Q: The target is a DUF4326 domain-containing protein from Micrococcales.

Target sequence: MTIPQRVQRRRTKGWRMPDNTIYVGRGSKWGNPYTLEIMQKKIDELAGLFETESSISAREMAVEAFRCDMKYGPESAWWWYGPHMKILTALKHLHDLRGKNLACWCPLDQPCHADVLLELANTEGS

Starting minibinder: GLTDEQEKALFDAVMALANDDATERTIERSKERLREKLSDEEFEEVLPIARRAARRLRERRRR

Modelled complex:
Amino acid sequence: MTIPQRVQRRRTKGWRMPDNTIYVGRGSKWGNPYTLEIMQKKIDELAGLFETESSISAREMAVEAFRCDMKYGPESAWWWYGPHMKILTALKHLHDLRGKNLACWCPLDQPCHADVLLELANTEGS
Amino acid sequence: GLTDEQEKALFDAVMALANDDATERTIERSKERLREKLSDEEFEEVLPIARRAARRLRERRRR
Repeated sequence: MTIPQRVQRRRTKGWRMPDNTIYVGRGSKWGNPYTLEIMQKKIDELAGLFETESSISAREMAVEAFRCDMKYGPESAWWWYGPHMKILTALKHLHDLRGKNLACWCPLDQPCHADVLLELANTEGS
Repeated sequence: GLTDEQEKALFDAVMALANDDATERTIERSKERLREKLSDEEFEEVLPIARRAARRLRERRRR
């Protein structure tokens, strides 16, 4: 049995998408709508309320917002600030990802919304 | 200082408390997340701080 894994899509010569793999990055049905620019602005705003600097990266916050929206829908605090229609699309098609490797451009040593999709698509909901 | 997980939960709670469109369930779930990352004593100390921050955020967004 193969366990579905995250795959880094690359532009290097000779790289090919592995079998049983779906692209989930920007432009796909499952793309993370929270950009690094949006998230950095939000982090700065929130940290400013406490007169401090946050150690949380924009990338980590973008993944956290995606996770909250995907797990909790309208009960997510991020849902009402963001483009939840893109989250609804990802939720509608989540079942298509079960058992599939998920490819995105993100380096494997960095946080990525594909990790959230792997978890949610392959968790038994019954 | 707060850990990254505690800070994320704090930001989540502030956002929920500051948003007029958030439902009661949104607010309660955000408070539960914050409680999960803190001791009971820490939660009692931090929640009022989060509420004050939410009020300041609302004030900054008024036109």

A: The structures and binding effects here are all computed, so they are presumably reasonable guesses rather than measurements.

Q: Binder Asp4 hydrogen-bonds to target Ser55 and touches Ile56, near the like-charged Glu60. Is Asp4 to Phe favourable or unfavourable?

A: Strongly unfavourable in the prediction, which no longer places the binder reliably. This spot may need a small polar side chain, though no contacts are available to confirm that.

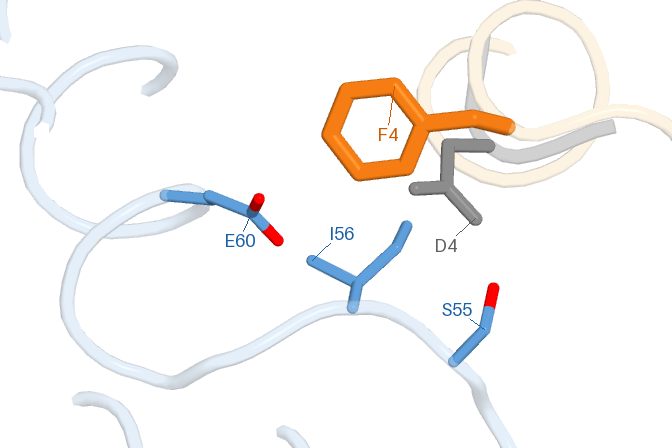
Asp4 to Phe near target Ser55, Ile56 and Glu60, with the old side chain gray, the new orange and the target blue. Each close-up shows one of several predicted models, with close polar atoms joined by dashes; only those that persist from model to model count as bonds in the text.

Q: Binder Thr23, in a loop, grazes target Trp80. Should I expect Thr23 to Pro to leave binding intact or change it?

A: Expect a change for the better, making this the current lead. Proline rests against Trp80, and binder Asp12 gains a hydrogen bond to target Trp78. The proline ring probably steadies the loop.

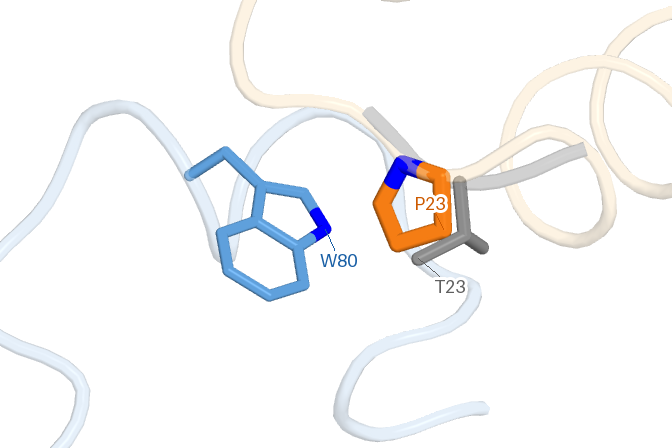
Thr23 to Pro beside target Trp80.

Q: Binder Lys8 lies against target Ile56, Met61 and Glu64, forming a salt bridge with the last. Does the Lys8 to Leu variant bind less well than the current lead?

A: No, it is predicted to bind about as well, and Lys8 stays. Leucine touches the same residues without the salt bridge, suggesting that the charge is dispensable.

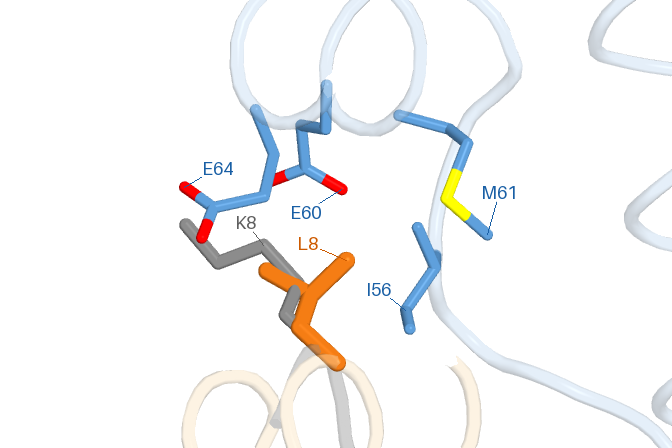
Lys8 to Leu among target Ile56, Glu60, Met61 and Glu64.

Q: Binder Ala18, in the first helix, only brushes target Tyr81. What's the likely effect of Ala18 to Leu?

A: A predicted loss in binding. Leucine meets Tyr81 and adds a backbone hydrogen bond, but binder Arg56 loses hold of target Leu49. The extra bulk may shift the binder.

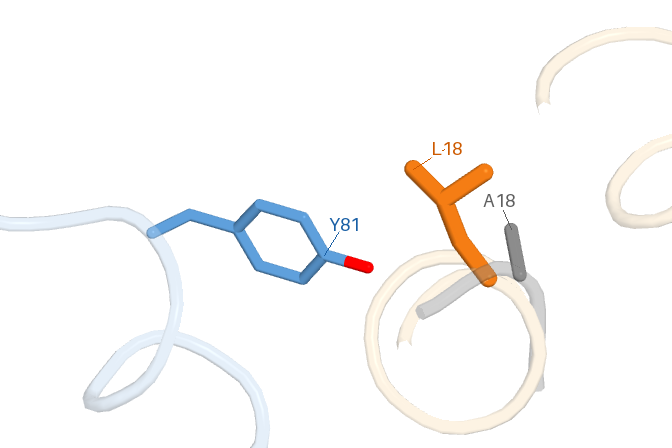
Ala18 to Leu beside target Tyr81.

Q: Up, down or flat: binding after that same Ala18 goes to Glu?

A: Down, as modelled. Glutamate hydrogen-bonds to target Tyr81, while binder Lys8 and Asp12 lose contacts. With both a greasy and a charged replacement faring worse, I infer that size is the problem. Ala18 stays.

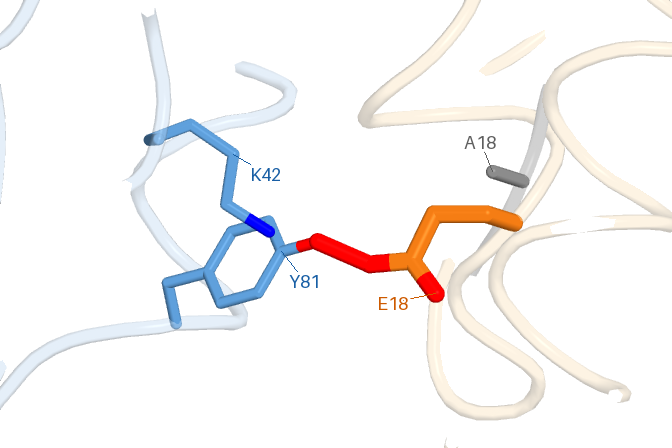
Ala18 to Glu near target Lys42 and Tyr81.

Q: Binder Met15 nestles among target Lys42, Leu46, Trp78 and Tyr81, with a backbone hydrogen bond to Tyr81. Is Met15 to Asn likely to strengthen binding?

A: No, it is expected to weaken it greatly. Asparagine adds a hydrogen bond to Tyr81 but reaches none of the other three. This largely hydrophobic pocket seems to need a long nonpolar side chain.

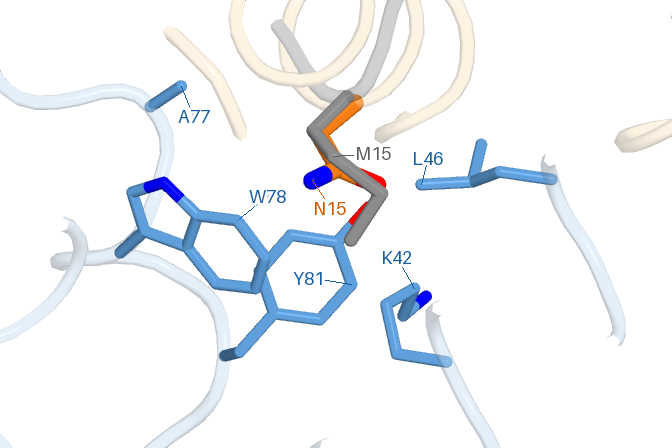
Met15 to Asn among target Lys42, Leu46, Ala77, Trp78 and Tyr81.

Q: Back at binder Lys8, against target Ile56, Met61 and Glu64, state whether Lys8 to Phe is favourable or unfavourable.

A: Favourable, by prediction, and it becomes the current lead. Phenylalanine keeps those neighbours and also reaches target Ala65, Cys68 and Trp78. Its ring apparently covers hydrophobic surface that lysine and leucine leave unused.

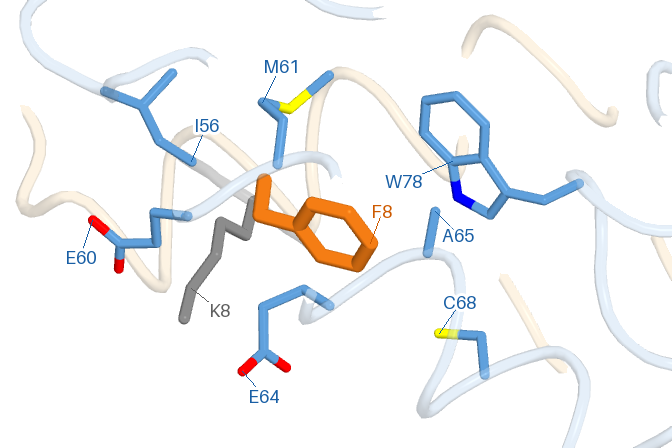
Lys8 to Phe among target Ile56, Met61, Glu64, Ala65, Cys68 and Trp78.

Q: Binder Arg61, in the third helix, pairs with target Glu45 but sits near the positive Lys42. Should I expect Arg61 to Met to change binding?

A: Expect it to stay essentially intact, so Arg61 remains. Methionine leans on target Tyr81. Losing an attraction and a repulsion together may roughly cancel out.

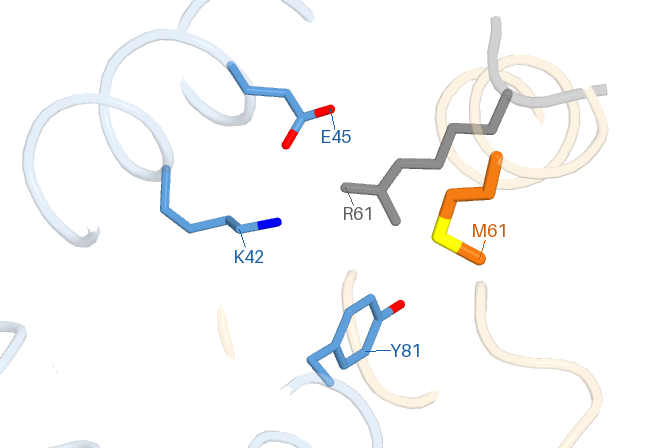
Arg61 to Met near target Lys42, Glu45 and Tyr81.

Q: Binder Ala22, in the loop, hardly reaches target Trp80. Does the Ala22 to Leu variant bind less well than the current lead?

A: No, about as well in the model, and it is not kept. Leucine contacts target Ala77 and Trp80, but binder Thr26 loses its hydrogen bond and packing with Trp80, perhaps an even trade.

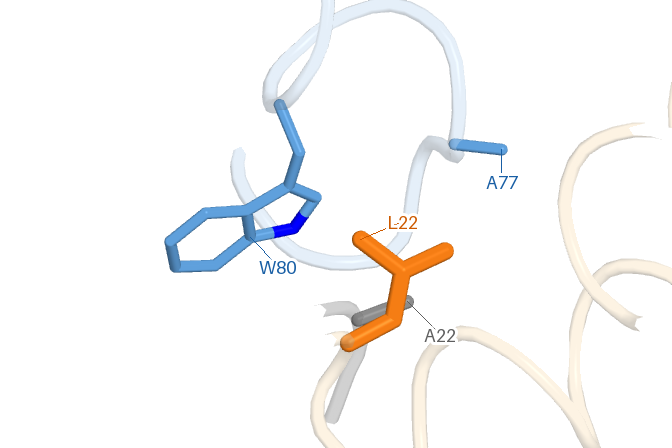
Ala22 to Leu beside target Ala77 and Trp80.

Q: Binder Pro23 rests on target Trp80. What's the likely effect of Pro23 to Asp?

A: Binding is predicted to weaken. Aspartate finds no lasting partner, and binder Met15 and Asn19 lose interactions with target Tyr81. Without proline, the loop may loosen and disturb its neighbours.

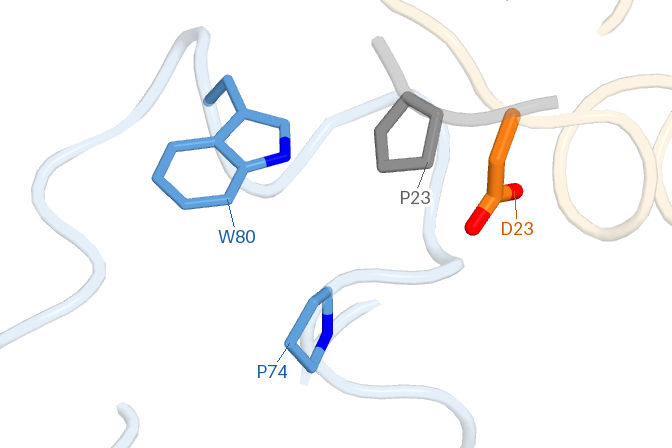
Pro23 to Asp near target Pro74 and Trp80.

Q: Binder Leu10 touches target Phe50, binder Phe11 touches Leu46, Ala47, Phe50 and Met61, and binder Asp12 hydrogen-bonds to Trp78. Up, down or flat after Leu10 to Gln, Phe11 to Ile and Asp12 to Thr together?

A: Up, in the prediction, and all three enter the current lead. Gln10 and Thr12 preserve the old contacts, while Ile11 trades target Ala47 for Trp78. Binder Arg60 gains hydrogen bonds to the backbone of target Glu45 and Ala47. The helices may sit more snugly, but no single substitution can take the credit.

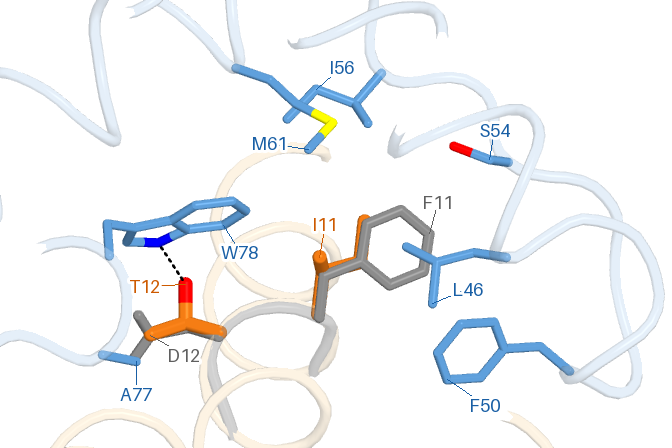
Phe11 to Ile and Asp12 to Thr near target Leu46, Phe50, Met61 and Trp78.

Q: Binder Ala22 still just skims target Trp80. Is Ala22 to Val likely to strengthen binding?

A: Yes, it is predicted to, and this becomes the current lead. Valine sits against Trp80, and binder Arg33 gains a hydrogen bond to the backbone of target Glu75. Binder Thr26 loses Trp80, as it does with leucine, so the contacts explain little of the difference. A compact branched side chain may fit better, though the surrounding design has also changed.

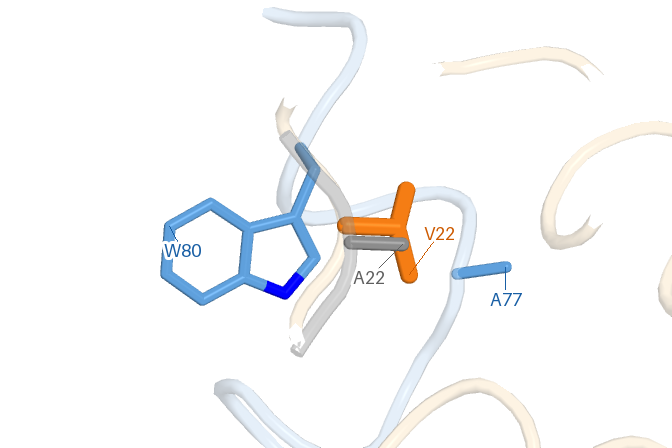
Ala22 to Val beside target Ala77 and Trp80.

Q: Binder Glu7 hydrogen-bonds to target Ser54, Ser55 and the backbone of Ile56, and also lies against that loop. Is Glu7 to Thr favourable or unfavourable?

A: Neither; the prediction looks neutral, and Glu7 stays. Threonine retains only a contact with Ile56, so those hydrogen bonds may add little, perhaps because water can replace them.

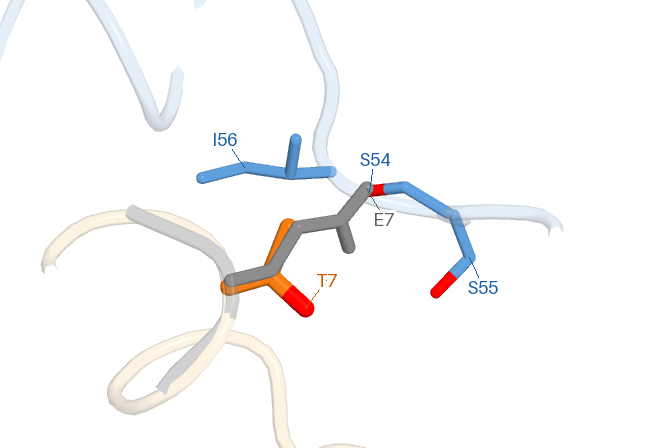
Glu7 to Thr beside target Ser54, Ser55 and Ile56.

Q: Binder Pro23 contacts target Trp80, binder Ala53 contacts Leu49 and Phe50, and binder Leu57 contacts Glu45 and Leu49. Should I expect Pro23 to Leu, Ala53 to Leu and Leu57 to Ile together to change binding?

A: Expect a large change for the worse, with no dependable binding arrangement. Crowding at position 53 or a looser loop could contribute, but this variant cannot separate the causes.

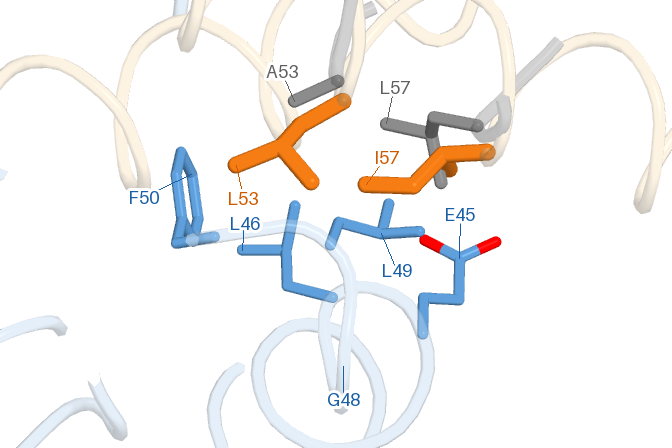
Ala53 to Leu and Leu57 to Ile, overlaid on the earlier design's pose near target Glu45, Leu49 and Phe50.

Q: With only binder Pro23 replaced, at its contact with target Trp80, does the Pro23 to Ile variant bind less well than the current lead?

A: Yes, far less well by prediction, and its placement is uncertain. Since threonine, aspartate and the hydrophobic isoleucine all trail proline, its constraint on the backbone probably matters more than greasiness.

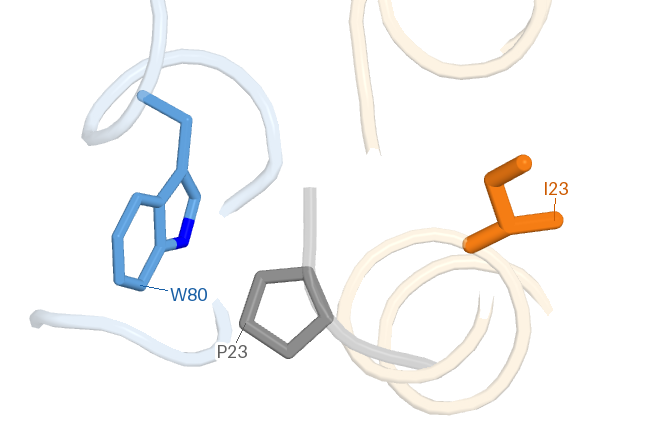
Pro23 to Ile, overlaid on the earlier design's pose beside target Trp80.

Q: Binder Glu7 has its hydrogen bonds to target Ser54, Ser55 and Ile56. What's the likely effect of Glu7 to Gln?

A: No real change in computed binding, so Glu7 remains. Glutamine still bonds to Ser54 and the backbone of Ser55 and Ile56. As with threonine, the negative charge appears unnecessary.

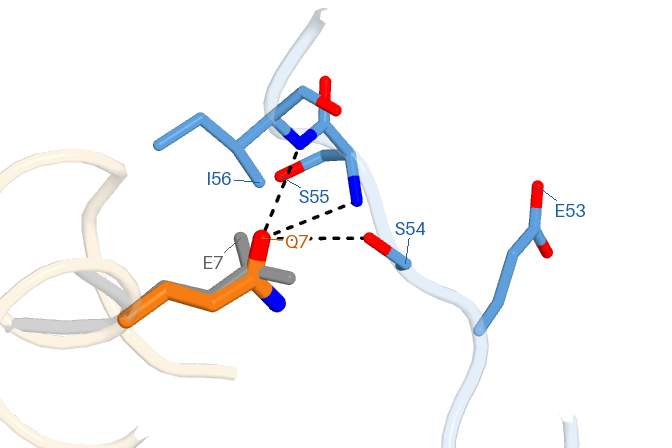
Glu7 to Gln near target Glu53, Ser54, Ser55 and Ile56.

Q: Which design comes out best overall?

A: The one carrying Lys8 to Phe, Leu10 to Gln, Phe11 to Ile, Asp12 to Thr, Ala22 to Val and Thr23 to Pro. It is predicted to bind far better than the start, with a confidently modelled interface.

Final sequence: GLTDEQEFAQITAVMALANDDVPERTIERSKERLREKLSDEEFEEVLPIARRAARRLRERRRR

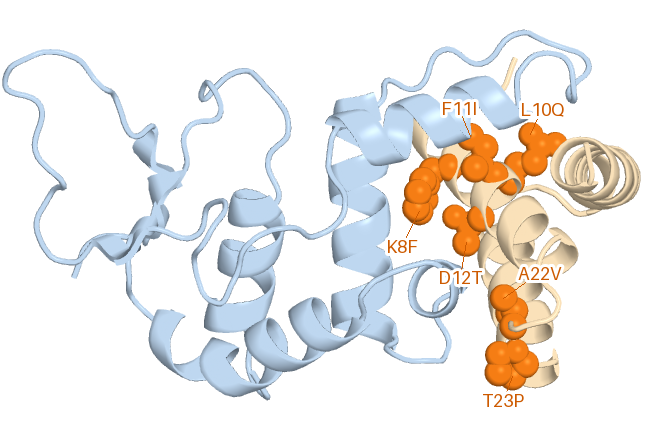
The final complex, with the target pale blue, the binder pale orange and side chains that differ from the start as orange spheres.

Q: What does this target want from a binder?

A: The predictions favour a hydrophobic face on the first helix: an aromatic ring at binder position 8, a nonpolar residue at 11 and a long one at 15. Together these cover target Phe50, Ile56, Met61, Trp78 and Tyr81. In the loop, they favour valine at 22 and proline at 23 against target Trp80.

Binder Arg25 and Arg29 pair with target Glu75, and binder Ala53 and Leu57 meet target Leu49, though none is tested alone. Charge looks optional at binder positions 7 and 61.

The predictions argue against replacing binder Asp4 with a bulky aromatic, enlarging Ala18, making Met15 short and polar, or giving up Pro23.